Interviewer: The surface our binder is to cover is a largely helical face of an ArpU family transcriptional regulator from Bacillales.

The target sequence is MQDLLVNIDGKATQDAVEDTLRQYRTYMLTTHEEMMPSITAKYTLEMPNYSNIKQSSVENAAVKMADFKQEYLRFLKWFNRGFCKLSKIERQIIFMAYLEVEPMYNYEIYTEMRMSESKYYRIRRRALYKLAIGLGIEVYEHEGVKE

The starting minibinder, 72 residues long, is MSDEEVMAAILMAAREALEEGGPEAGREVYERLVAENGLSEEELEELEFIFQFYLFFFEIRSSRRRRRRRRR

Co-folded model of the target and the binder:
């Protein structure tokens, strides 16, 4: 057993990466209409100046919208920095397996990429591992000393 | 209003143009919106980094569509 394999909880790490990929997929599929204020929210932001009570409400809404867009952009920047560390083939596999609008079964992916089933699963597993480390989200086994 | 809001809007508009009109349309919208908004060099690097992934994803989908349509 290699030292990295002993120290990393493979199941928990895979779960963390798959959760992250689902979040990235959501951001990648969200239209600007869904990310932009609704007509009601736009109206609230456009009318900030009329009374103390209304202005306080609009300022709170504007702060929440700014926080949301900051998190959106921060997430994309962070994820893409880790994702770029994968090879082109690895990125293709992760895209087809996790990020497509329509889910693909694994057999569809390795058939489309013209690779054997065993080669596909080997590359996919390594891609998930590399992505987890590149993002810094790998989960370690409990060491007893560590908090 | 904030730079993050502008960057997010640019990315979403460019992604939609890319998906509807292809890489040339997406790049045209992206470059126009970037030029209109006065972003810092660091912000431009971040946008370009993300936009390149949109182009990559489009190419994957286009390759899949060409292969799937071959047999009638």

Designer: All structures here are computed, so every effect on binding is a prediction rather than a measurement. Mutations are always in the binder, and the residues it contacts are the target's.

Interviewer: Would F53L with F56Y make the binder better?

Designer: Probably not; predicted binding looks unchanged. With or without these helix 3 mutations, the binder has no reliable placement on the target. The starting sequence remains the working design.

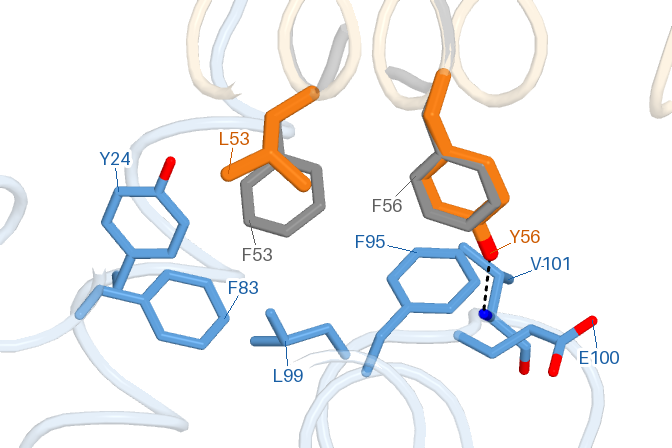
F53L and F56Y near target F83 and F95, with old side chains overlaid in gray, new ones in orange and target residues in blue. Here and below, any dashes link polar atoms that lie close in one sampled model; the discussion ignores those that don't recur across predictions.

Interviewer: Should M7Q, E19M and F53N be avoided?

Designer: No, together they boost predicted binding, and this mutant becomes the working design. A defined pose appears: Q7 in helix 1 hydrogen-bonds to target K77, while N53 in helix 3 hydrogen-bonds to N80 and rests against F83. Binder M19 finds no lasting partner. The amides plausibly suit these polar neighbors better than the hydrophobic originals.

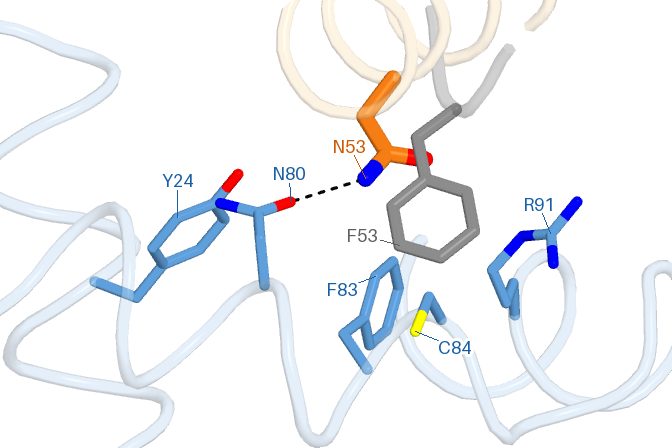
F53N beside target N80 and F83.

Interviewer: Does F57L with R64K make this a better binder?

Designer: No, a worse one by prediction, so both are dropped. In helix 3, K64 preserves arginine's salt bridge to target E100. L57 keeps M28 and F95 and reaches L99, but loses Y24 and F83, suggesting leucine fills this aromatic patch less well.

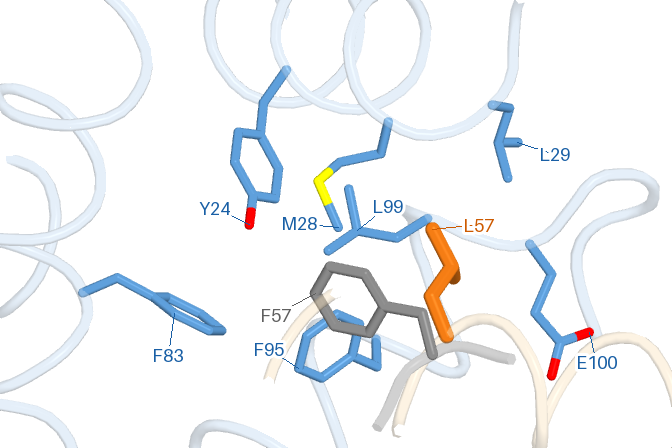
F57L among target Y24, M28, F83, F95 and L99.

Interviewer: Would the A8T, I60Q mutant hurt the binder's grip?

Designer: Yes, it is expected to weaken binding. In helix 1, T8 only grazes target L73, where alanine sat snugly. In helix 3, Q60 keeps F95 but loses Q92, and binder R61's salt bridge to E100 disappears. Either more polar replacement could be disturbing the fit, and neither stays.

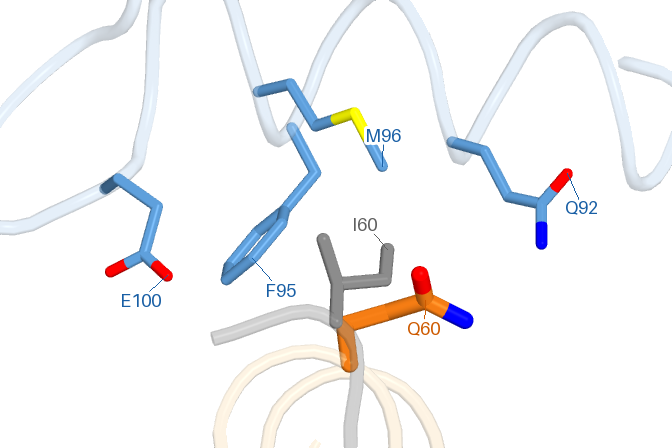
I60Q beside target Q92 and F95.

Interviewer: Is the F49M mutant worse at binding than the working design?

Designer: No, it's predicted to be better, and it carries forward. This helix 3 position keeps target N80 and C84 while exchanging F83 and R91 for R81. Flexible methionine may follow this surface more easily than a rigid ring, although binder M12 loses M35.

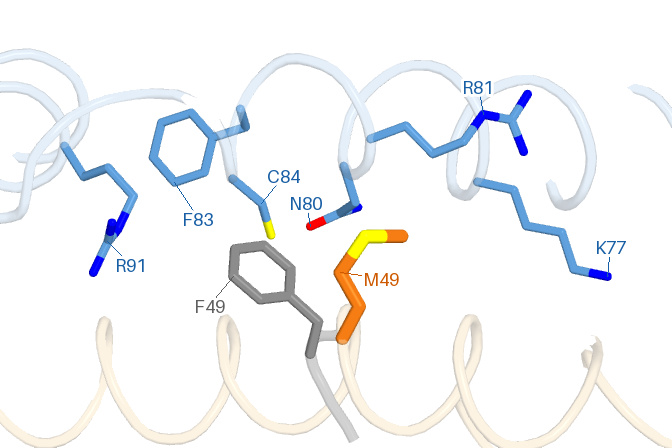
F49M near target N80, R81 and C84.

Interviewer: Would N53F make the binder better?

Designer: Probably not; the prediction looks worse, so N53 stays. Phenylalanine lies against target N80 and F83 but cannot form the hydrogen bond to N80, and binder R15 stops packing against M28. This reversal isolates asparagine's value, which likely comes from that bond.

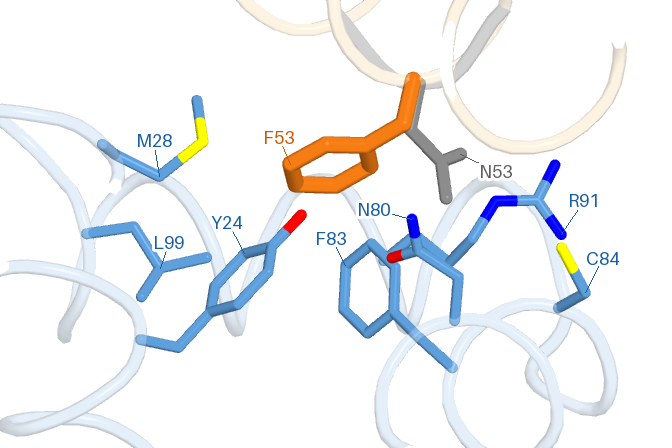
N53F beside target N80 and F83.

Interviewer: Should F56K with R61G be avoided?

Designer: Yes, predicted binding drops sharply, and the pose becomes unreliable. In the working design, F56 lies along target K88, R91 and Q92, while R61 touches F95 and pairs with E100. Lysine may be repelled by those basic neighbors, while glycine removes the salt bridge and may loosen helix 3.

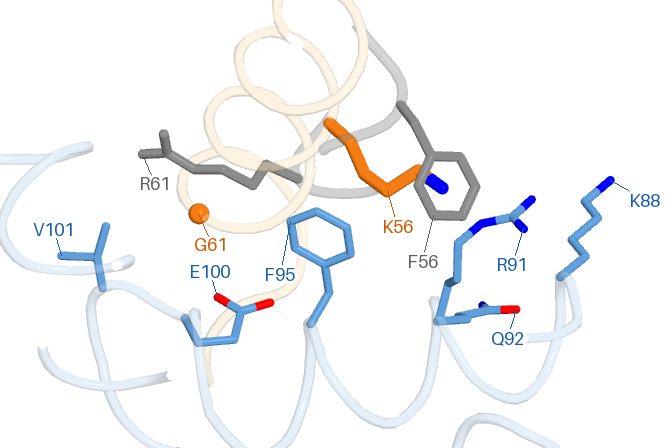
F56K and R61G near target K88, R91 and E100.

Interviewer: Does E20K with I60F make this a better binder?

Designer: No, computed binding is no different, so neither is kept. K20 in helix 1 gains a salt bridge to target E33, and F60 adds M96 to Q92 and F95. Losses may offset these gains: binder R64 leaves M104, and binder R67 no longer pairs with E112.

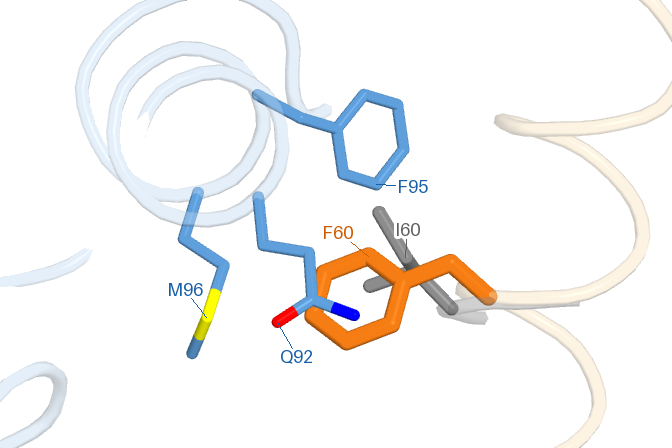
I60F against target Q92, F95 and M96.

Interviewer: Would the E5L, Q7N mutant hurt the binder's grip?

Designer: Yes, modeled binding weakens greatly, so it is discarded. The pose shifts, and L5 settles against target K69, where glutamate only brushed A66. N7 loses the hydrogen bond to K77 and most contact with L73, perhaps because asparagine is one carbon shorter. Binder E4 also loses a salt bridge to R74.

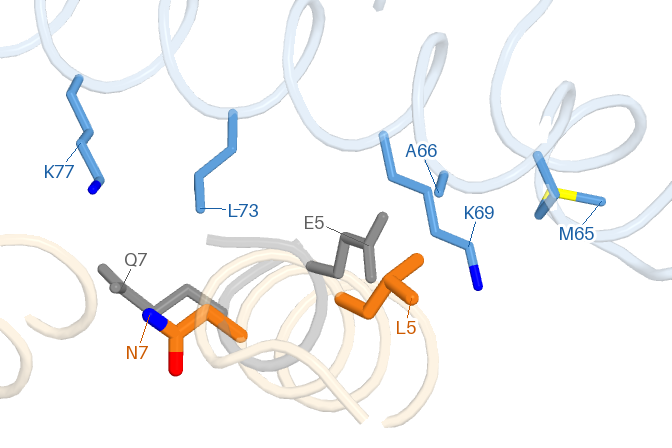
E5L and Q7N near target K69, L73 and K77.

Interviewer: Is the E16D, Y54R mutant worse than the working design?

Designer: No, their predictions are comparable, and the working design stands. In helix 3, R54 trades tyrosine's packing against target M28 for a hydrogen bond to Y72, possibly an even exchange. In helix 1, D16 merely skims H32, and binder R15 loses its hold on M28.

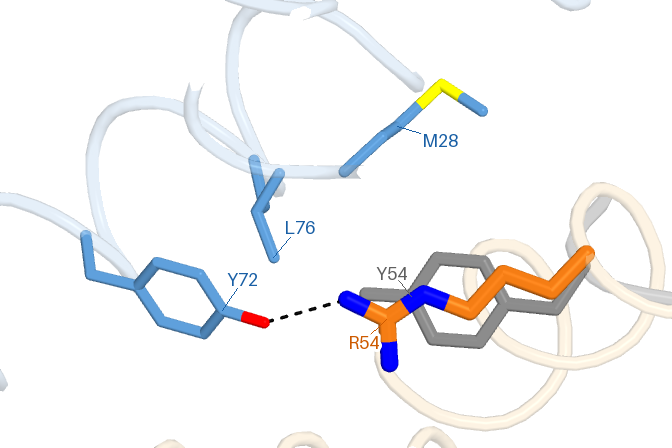
Y54R near target M28 and Y72.

Interviewer: Would L33M make the binder better?

Designer: Probably not; modeled binding looks unchanged, so leucine stays. This helix 2 position gives up contact with target Y43, and binder R61 comes off F95, suggesting neither contact matters much.

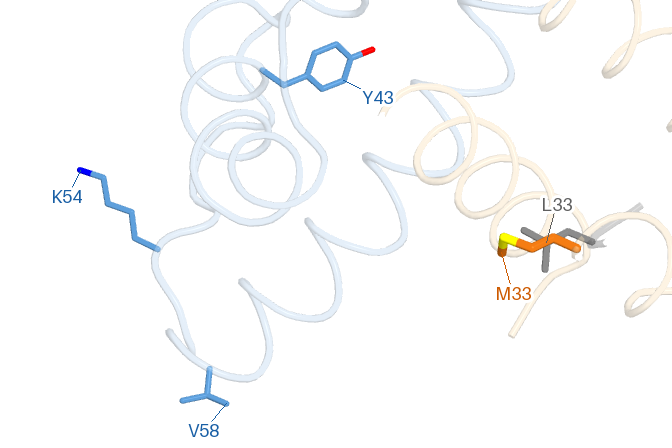
L33M with target Y43, K54 and V58.

Interviewer: Should E46D with E48T be avoided?

Designer: No, the pair boosts computed binding and joins the working design. In helix 3, the shorter D46 keeps the salt bridge to target R81 and still touches K77, though no longer bridging to it. Position 48 has no stable contact either way. The pose shifts, bringing binder M12 onto M35 and letting binder R15 hydrogen-bond to T30's backbone, which may explain the gain.

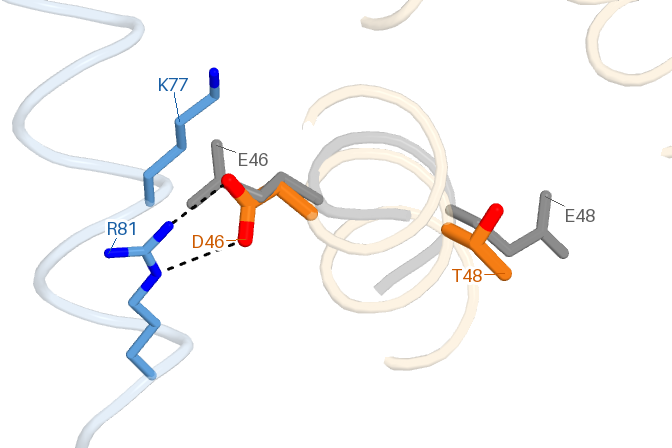
E46D and E48T with target K77 and R81.

Interviewer: Does E42D with R67N make this a better binder?

Designer: No, it's predicted to be no different, and neither carries forward. These helix 3 positions lose their salt bridges to target R81 and E112 respectively, while binder E4 gains a hydrogen bond to Q70. Exposed salt bridges often contribute little, which may apply here.

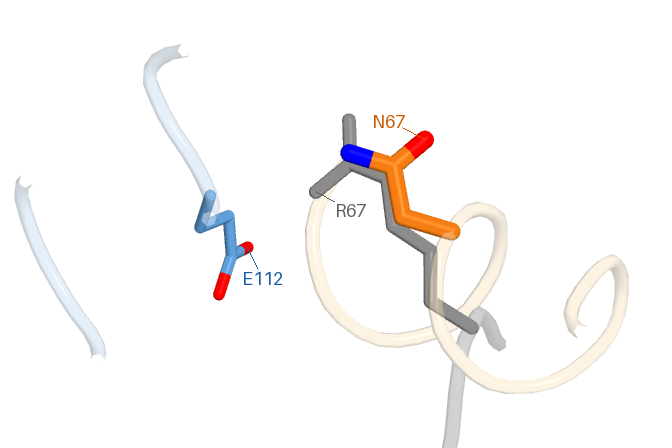
R67N near target E112.

Interviewer: Would the R32I, D46W mutant hurt the binder's grip?

Designer: Yes, expected binding falls steeply, so both are dropped. Position 32 in helix 2 has no regular partner before or after. W46 leaves target K77 and R81 for L73, while binder Q7 and I50 lose K77 and binder R64 loses its bridge to E112. A bulky, uncharged ring seems ill suited to this basic patch.

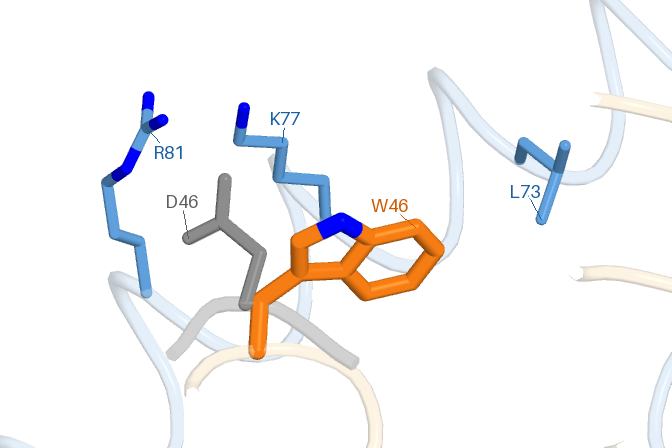
D46W near target L73, K77 and R81.

Interviewer: Is the M12S, E16Q, E36H mutant worse than the working design?

Designer: No, they're comparable in predicted binding, so nothing changes. Small S12 loses methionine's packing against target H32, M35 and Y72, Q16 leaves H32, and H36 in helix 2 hardly reaches the target. The pose shifts and binder E4 meets Q70, but the contacts don't explain why those losses cost so little.

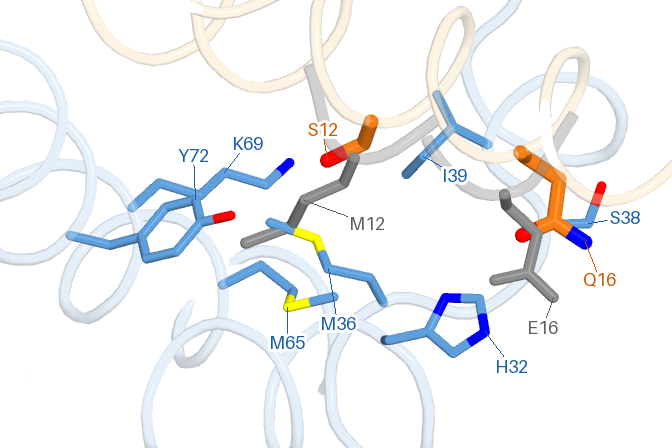
M12S and E16Q near target H32, M36 and Y72.

Interviewer: Would E16A with Y54F make the binder better?

Designer: Probably, yes; the prediction improves, and both are kept. A16 gives up target H32. Y54 by now only brushes Y72 and L76, whereas F54 sits against M28, a nonpolar neighbor that may prefer a ring without a hydroxyl. As the pose shifts, binder M12 trades H32 for F68 and binder F57 leaves M28. Neither mutation can take sole credit.

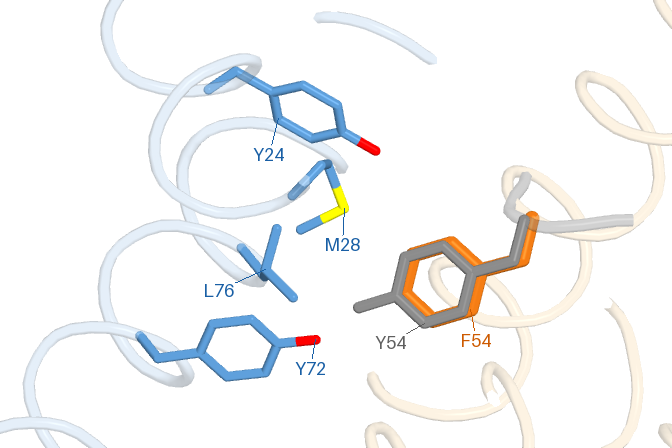
Y54F among target M28, Y72 and L76.

Interviewer: Which design comes out best overall?

Designer: The one carrying M7Q, E16A, E19M, E46D, E48T, F49M, F53N and Y54F. It is predicted to bind far better than the start, with a confidently modeled interface.

Its sequence is MSDEEVQAAILMAARAALMEGGPEAGREVYERLVAENGLSEEELEDLTMIFQNFLFFFEIRSSRRRRRRRRR

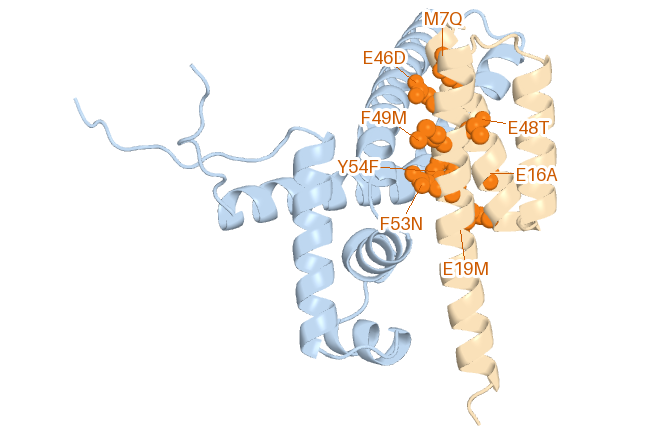
The final complex, with the target pale blue, the binder pale orange and side chains that differ from the start as orange spheres.

Interviewer: What does this target want from a binder?

Designer: The predictions favor an interface carried by helices 1 and 3, with matched polar partners: glutamine at 7 for target K77, asparagine at 53 for N80, and an acid at 46 for R81. Nonpolar packing accompanies them: methionine at 49 against C84, phenylalanines at 54, 56 and 57, and isoleucine or phenylalanine at 60 against F95. Arginines at 61 and 64 meet the acidic E100, with 64 also reaching E112.

They disfavor phenylalanine at 53. Judging from paired mutations, where blame is less certain, they also advise against tryptophan at 46, a shorter amide at 7, polar replacements at 8 and 60, lysine at 56, leucine at 57 and glycine at 61.